Client: My target is a helix-turn-helix domain protein from Kutzneria.

Target sequence: MHESRDTESATFGALADPSRRAVLRLLSEHPELTASQIAAGFHHIGRTAVSTHLRILREAGLVQERRQGRFRLYSLRTRPVEEAVTVLSRLVTTHRHQPHHRVEQPIRLTGG

Starting binder sequence: SKSLEEMSKEERRELIKANREGFGVLLDLLYTRASVEKRAAEEAGDEERAEELEEIAEEAVELRKLLAEVSEEEFVEREEEYVKAQQ

Computed backbone of the complex, before any changes:
Amino acid sequence: MHESRDTESATFGALADPSRRAVLRLLSEHPELTASQIAAGFHHIGRTAVSTHLRILREAGLVQERRQGRFRLYSLRTRPVEEAVTVLSRLVTTHRHQPHHRVEQPIRLTGG
Amino acid sequence: SKSLEEMSKEERRELIKANREGFGVLLDLLYTRASVEKRAAEEAGDEERAEELEEIAEEAVELRKLLAEVSEEEFVEREEEYVKAQQ
């Protein structure tokens, strides 16, 4: 199954741009924001550039969009973040002698 | 498109270096998101959920430290091994 490698590549490609990383950081600080609110958070990035970044992030699965009335609200998709962190945990702990307990199940931000 | 086998060693190192940086970004996002959600859970009186979120935030911090301790060369080897195990 090569889904995780392809997903990881697409995710990290979207993360290569510093402005896209800044947009993600802003979204991680809030439940949801409009594109205008995101643009207002950056004095050097225009509204059109923010829209382009949001499209790329949405296509990479890192950002989701929903409508509330006339507004489009953007939020961080947590599942790809949780999945990537699970992969990372395996990468950094496979060569360590760790007698202490760790979180052994996938990290879930959207509690149930 | 160009496969990992067709890439030069330098191209592969830059890709894996970018992936390592990407994991760091994702850990920072996880930490921030969990911290915000923990604060919201505390305000709602949901102490059990707040504890779960604190544990998630602490895990993100620990993984961030472990990631910094693994050299780029060692990270390259571990990522390649992980990808092969998936096939």

Consultant: All structures and outcomes here are computed predictions, not measurements.

Client: Should R49L+E81Q be considered a gain-of-binding mutant?

Consultant: No, it is predicted to lose much of its binding. Binder Arg49 hydrogen-bonds to the backbone of target Leu109, which a leucine side chain cannot do. Binder position 81 makes no lasting contact either way, so the missing bond is the likelier cause.

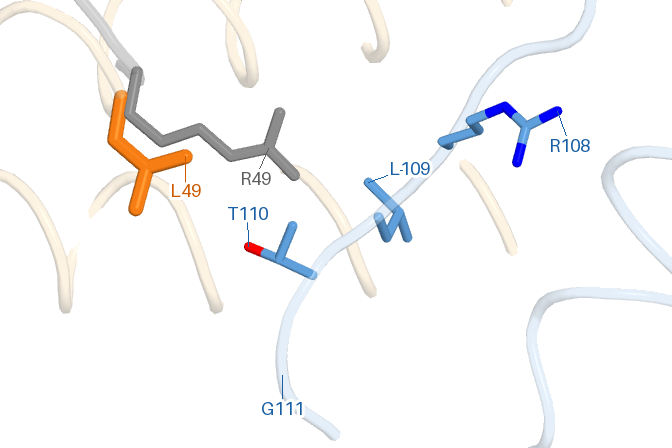
R49L near target Leu109 and Thr110, with the old side chain gray, the new one orange and target residues blue. The close-ups each come from a single predicted structure, whose polar contacts are dashed; a bond that most other predictions lack is treated as absent in the text.

Client: Verdict on L4F+R33V+E81D?

Consultant: Strongly detrimental in the prediction, with no reliable placement of the binder. Binder Arg33 had bonded to the target backbone at Ser28 and His30, while the other two positions had no stable contact. Valine lacks that reach and polarity, but the explanation is tentative.

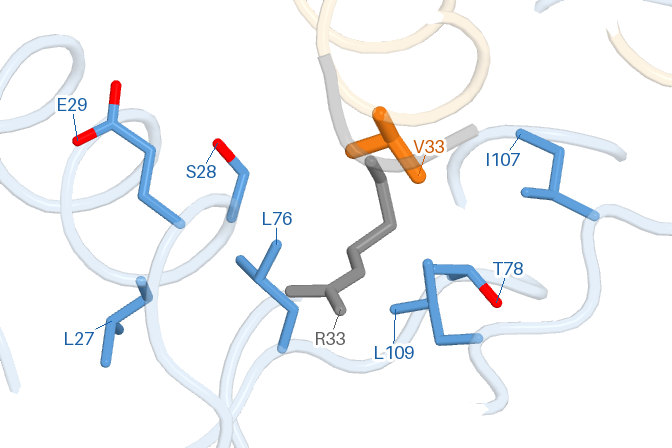
R33V beside target Ser28, Glu29 and Leu109.

Client: If we introduce F23Y+T32N, should we expect the binder to improve?

Consultant: Yes, improvement is expected, and this becomes the reference. In the binder's first helix, Tyr23 keeps the ring's contacts with target Phe12, Leu88 and Leu91 and adds Ala84. Binder Asn32 gains a hydrogen bond to target Ser28, and binder Asp28 now forms a salt bridge with target Arg25. Either edit could be responsible.

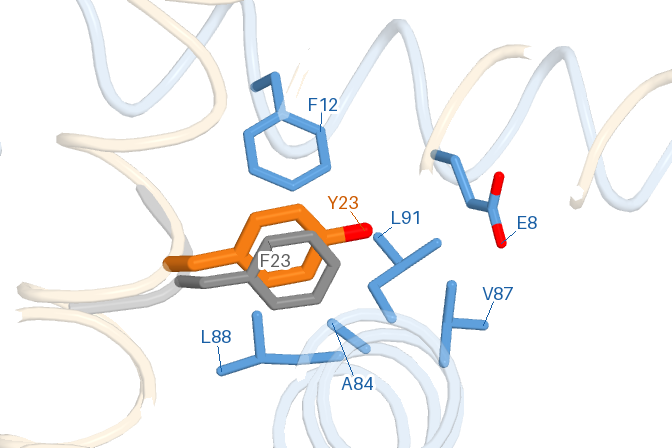
F23Y among target Phe12, Ala84, Leu88 and Leu91.

Client: Before I order L29Y+R33Q+L67F, does it hurt binding?

Consultant: Yes, predicted binding suffers badly. Binder Tyr29 loses leucine's contacts with target Leu24 and Arg25, and binder Gln33 drops arginine's backbone bonds. Although binder Phe67 adds target Val92, the whole binder shifts, pulling its Tyr23 off target Phe12.

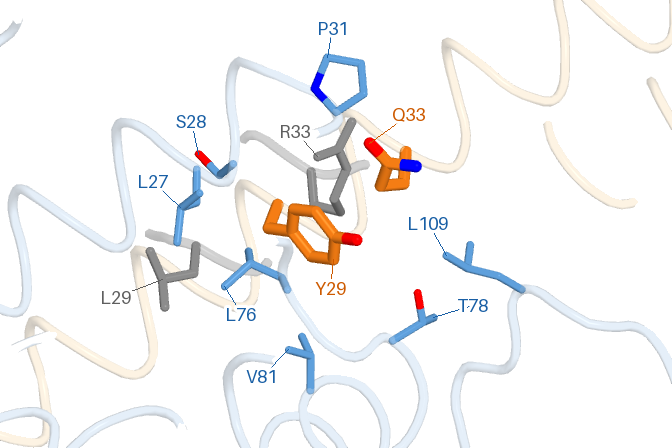
L29Y and R33Q near target Ser28, Leu76 and Leu109.

Client: Would N19L+N32S+E79F count as a gain?

Consultant: No, the model has it losing binding. Binder Ser32 gives up the hydrogen bond to target Ser28 and the contact with Glu29, perhaps because it is too short. Binder Leu19 still meets target Phe12 and binder Phe79 settles against target Leu91, evidently without compensating.

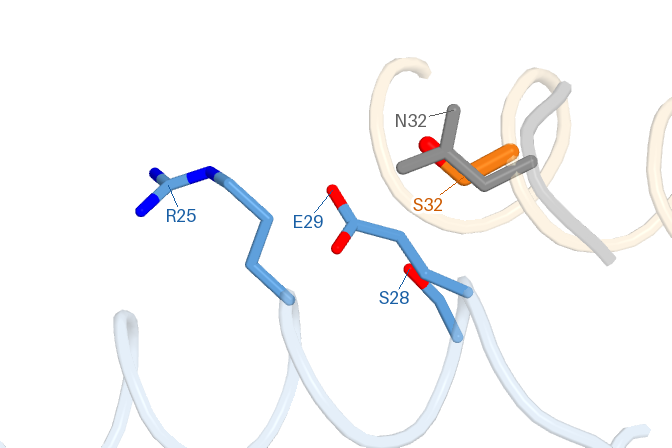
N32S facing target Arg25, Ser28 and Glu29.

Client: What is the verdict on Y23N+L27F+E79Q?

Consultant: Detrimental, by prediction. Binder Asn23 holds only target Leu88, of the hydrophobic patch that tyrosine covered. Binder Phe27 keeps leucine's partners, target Val85 and Leu88, and binder Gln79 rests on target Leu91. Losing the tyrosine ring seems the main cost.

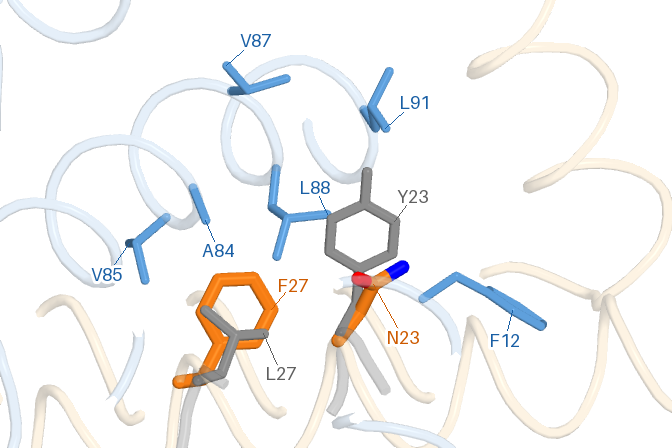
Y23N and L27F near target Phe12, Val85 and Leu88.

Client: Should we expect an improvement from D28E+L66Q+V83F?

Consultant: Yes, a gain is predicted, making this the reference. Binder Glu28 preserves the salt bridge with target Arg25, and binder Gln66 stays on target Val92. In the third helix, binder Phe83 lies against target Arg5, Glu8 and Val87, where valine only grazed Arg5. That extra coverage may explain the gain, though it is not isolated.

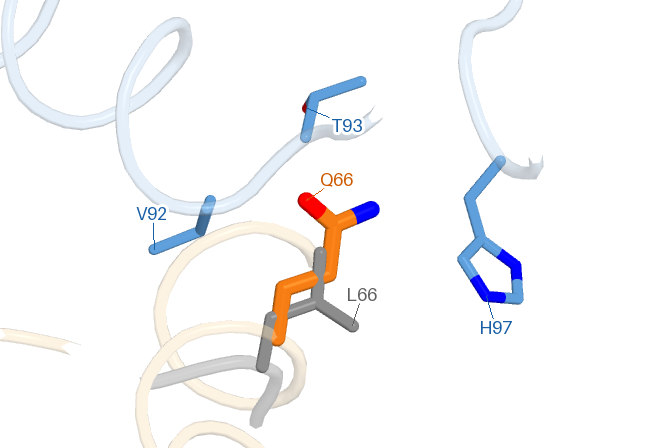
L66Q beside target Val92, Thr93 and His97.

Client: Before G22L+E52R+Q66E goes on the order sheet, does it hurt?

Consultant: No, it is predicted to help, and it becomes the reference. Binder Leu22 packs against target Phe12 and Leu15, which glycine hardly reached. Leucine also favors a helix more than glycine, so it is the plausible contributor. Binder position 52 stays off the target, and binder Glu66 keeps target Val92.

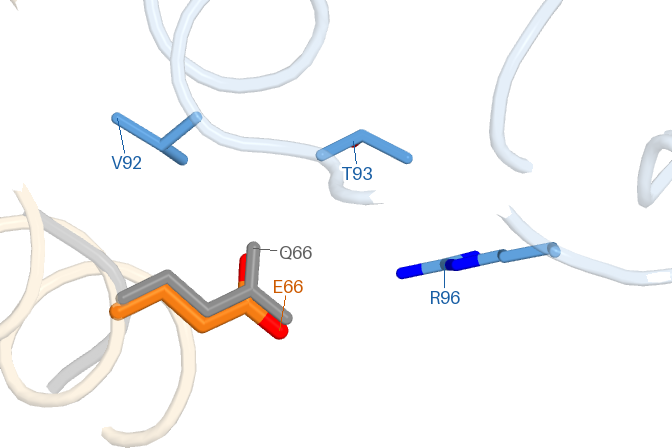
Q66E near target Val92, Thr93 and Arg96.

Client: Is L4N+V70F a gain-of-binding mutant?

Consultant: No, computed binding is about the same, so the reference stays. Both are binder loop positions: Asn4 lets go of target Arg5, while Phe70 keeps target Val92 and adds His95. The changes may offset each other or simply matter little.

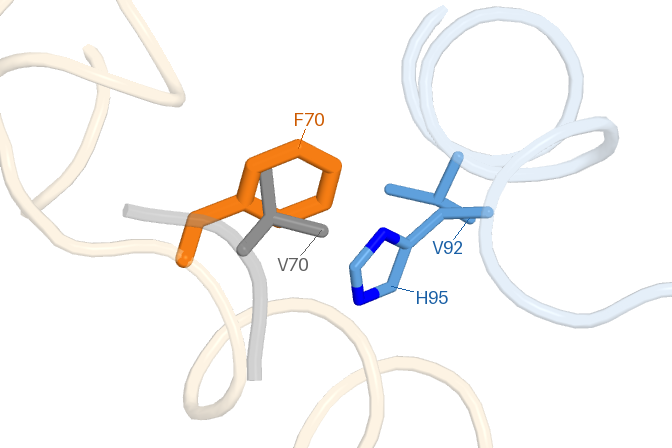
V70F against target Val92 and His95.

Client: Your verdict on Y23E+L30M?

Consultant: Predicted to be very detrimental. In the reference, binder Tyr23 hydrogen-bonds to target Glu8 and covers Phe12, Ala84 and Leu88. Glutamate retains only Leu88 and brings a charge to a greasy surface. Binder Met30 loosens leucine's hold on target Val85 and Leu109, and the binder moves.

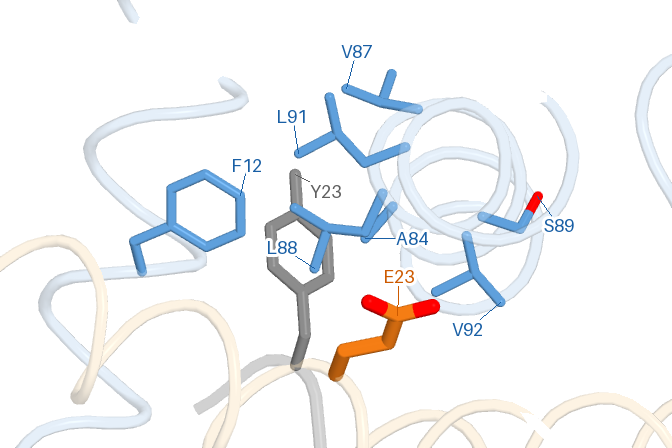
Y23E near target Phe12, Ala84 and Leu88.

Client: If we introduce R12K+Y23T+R78K, should the binder improve?

Consultant: No, expect a steep decline. Binder Thr23 keeps only target Leu88, and binder Lys78 touches target His95 instead of bonding to the Leu91 backbone. Binder Lys12 removes a close approach of like charges with target Arg5, but any relief appears outweighed.

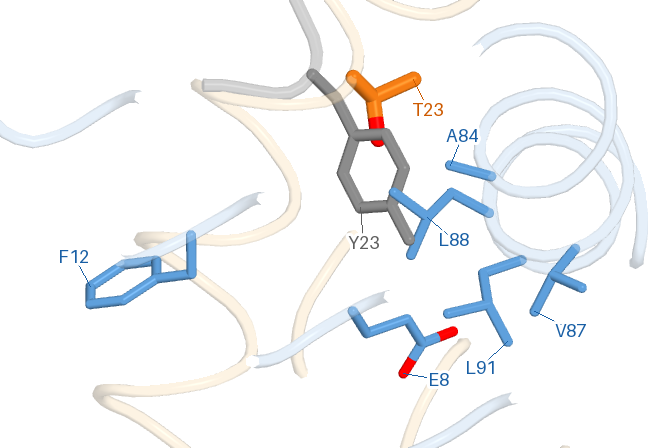
Y23T near target Glu8, Phe12 and Leu88.

Client: Before I order N19M+N32S+E66Y, does binding suffer?

Consultant: Yes, severely, according to the model. Binder Met19 leaves target Phe12, as do binder Leu22 and Tyr23, which probably matters most. Binder Ser32 bonds to target Ser28 this time but again misses Glu29. Binder Tyr66 adds target Leu88 without rescuing the mutant.

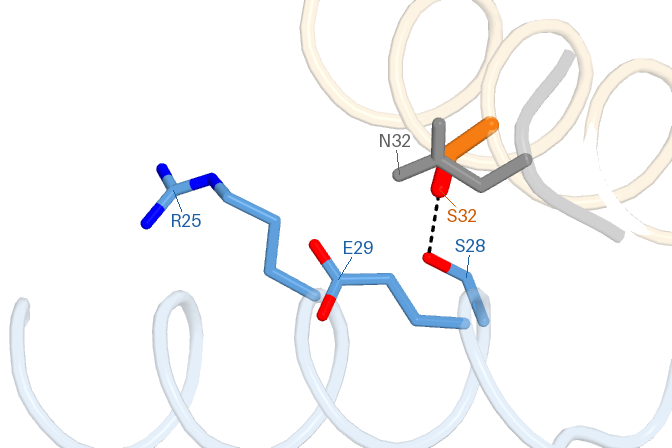
N32S near target Ser28 and Glu29.

Client: Should L22Q+L63Y+F83Q be considered a gain?

Consultant: No, a large loss is predicted. Binder Gln22 still touches target Phe12 and Leu15, but its amide is a poor match for them. Binder Gln83 gives up nearly all of phenylalanine's packing. Binder Tyr63 spreads from target Ser89 to Val85 and Ile107, so added contacts alone guarantee nothing.

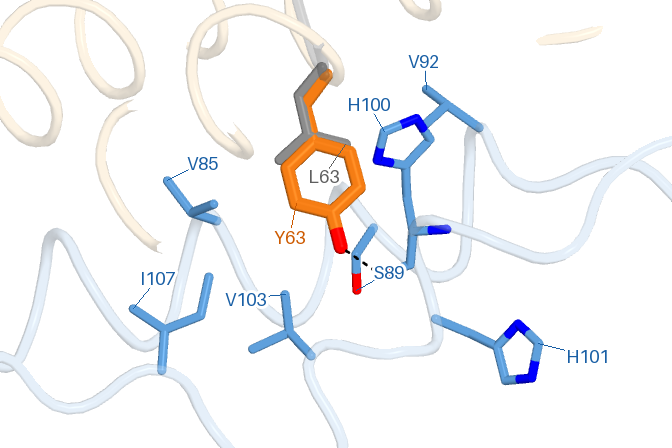
L63Y among target Val85, Ser89 and Ile107.

Client: Verdict on N19S+L63M+R78A?

Consultant: Highly detrimental, as modelled. Binder Ala78 cannot make arginine's bond to the backbone of target Leu91, a likely cost. Binder Ser19 stays on target Phe12 and binder Met63 adds target Val85 and Leu88, while binder Leu67 and Val70 slip off target Val92.

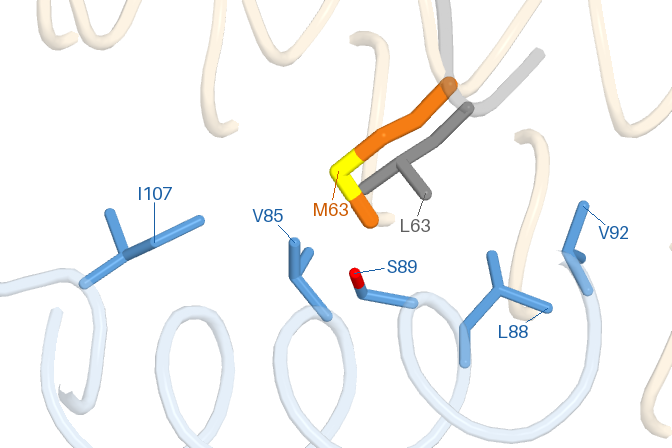
L63M beside target Val85, Leu88 and Ser89.

Client: Would you expect L22A+A34R to improve the binder?

Consultant: No, expect a decline. Binder Ala22 still meets target Phe12 and Leu15, but offers less surface to bury. Binder Arg34 gains a salt bridge with target Glu82, while binder Leu30 and Arg33 lose target Leu109. Either edit could be the cause.

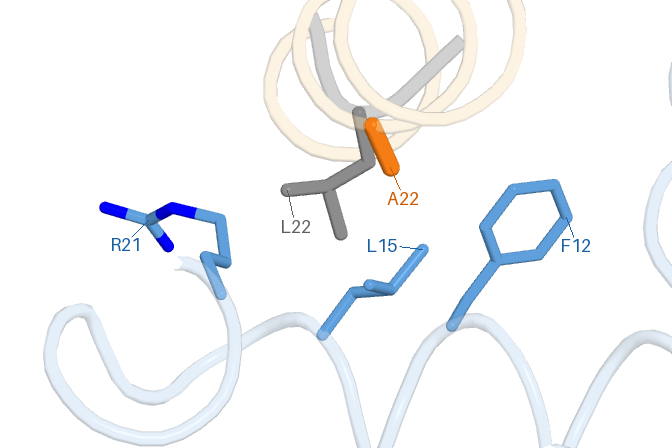
L22A near target Phe12, Leu15 and Arg21.

Client: Before I order Y23A+L26F+R49Q, does it hurt binding?

Consultant: Yes, predicted binding falls sharply. Binder Ala23 keeps only target Leu88, and binder Phe26 reaches target Leu62 and Ala84 but leaves Phe12. Binder Gln49 preserves the bond to the target's Leu109 backbone, which points toward the two first-helix edits.

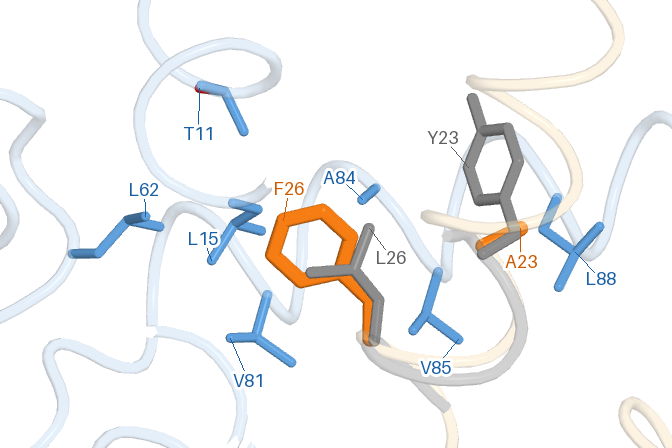
L26F and Y23A among target Thr11, Leu15, Ala84 and Leu88.

Client: Does L4A+L63W+E79R gain binding?

Consultant: No, it loses binding in the model. Binder Ala4 leaves target Arg5, and binder Arg79 trades a salt bridge with that arginine for one with target Glu8. Binder Trp63 adds target Val85, Val92 and Ile107. These contacts do not clearly explain the decline.

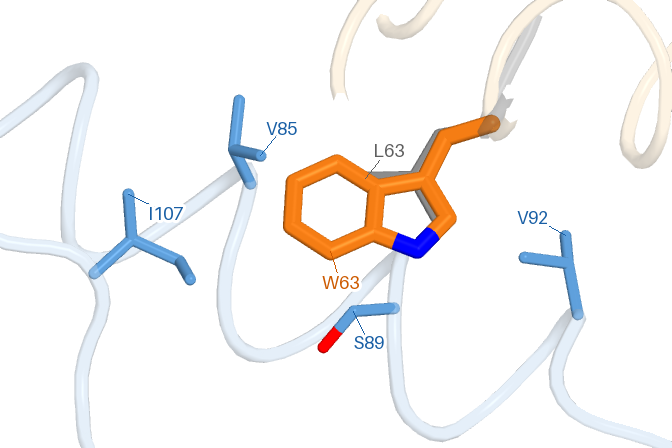
L63W among target Val85, Ser89, Val92 and Ile107.

Client: And the verdict on N19R+E51K+E79S?

Consultant: Neutral by prediction, so the reference is unchanged. Binder Arg19 keeps the contact with target Phe12, and binder position 51 stays clear of the target. Binder Ser79 forfeits the salt bridge with target Arg5, suggesting that this pair is dispensable.

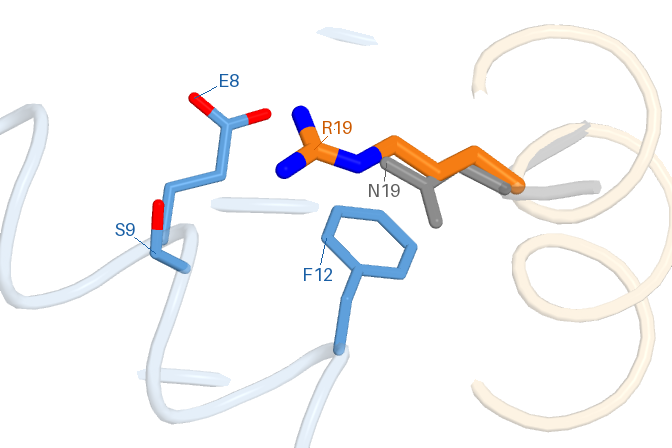
N19R near target Glu8, Ser9 and Phe12.

Client: If we introduce N19Y+Y23V+L26V, should we expect improvement?

Consultant: No, expect a large decline. Binder Val23 retains only target Leu88, and binder Val26 merely brushes the surface where leucine sat against target Thr11, Phe12, Leu15 and Val81. Binder Tyr19 adds target Leu91, but apparently cannot make up for two shortened side chains.

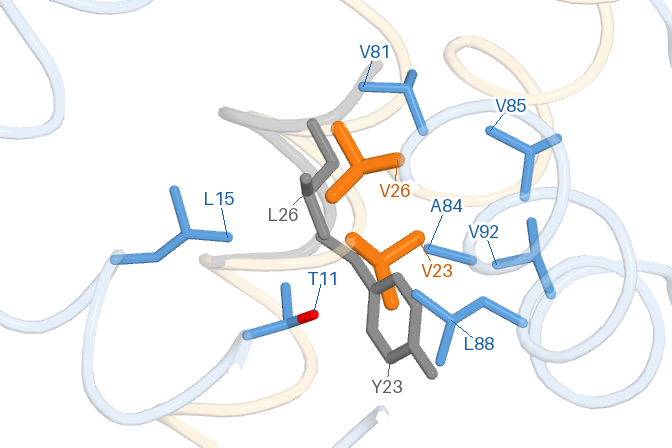
L26V and Y23V near target Leu15, Val81 and Leu88.

Client: Which design comes out best overall?

Consultant: The reference carrying G22L+F23Y+D28E+T32N+E52R+L66E+V83F. It is predicted to bind far better than the start, with a confidently modelled interface.

Final binder sequence: SKSLEEMSKEERRELIKANRELYGVLLELLYNRASVEKRAAEEAGDEERAERLEEIAEEAVELRKELAEVSEEEFVEREEEYFKAQQ

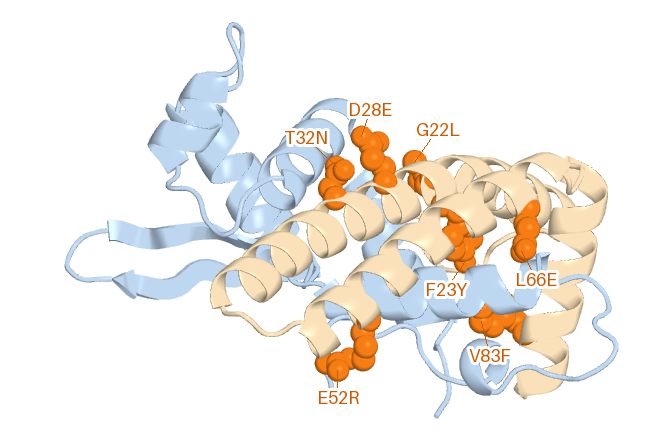
The final complex, with the target pale blue, the binder pale orange and side chains that differ from the start as orange spheres.

Client: What does this target want from a binder?

Consultant: The predictions favor a hydrophobic core on the binder's first helix: Leu22, Tyr23, Leu26, Leu27 and Leu30, covering target Phe12, Leu15, Val81, Val85 and Leu88. An aromatic ring at binder position 23 has the strongest support, since every mutant without one fares worse. On the third helix, they favor binder Phe83 against target Arg5, Glu8 and Val87.

Around that core, they favor polar side chains with enough reach. Binder Glu28 pairs with target Arg25, and binder Asn32 bonds to target Ser28. Binder Arg33, Arg49 and Arg78 bond to the target backbone at His30, Leu109 and Leu91, respectively.

The predictions argue against shrinking the core or making it polar, giving up those backbone bonds, and replacing binder Leu63 just to add contacts. Because every mutant combines edits, these preferences for single positions remain inferences.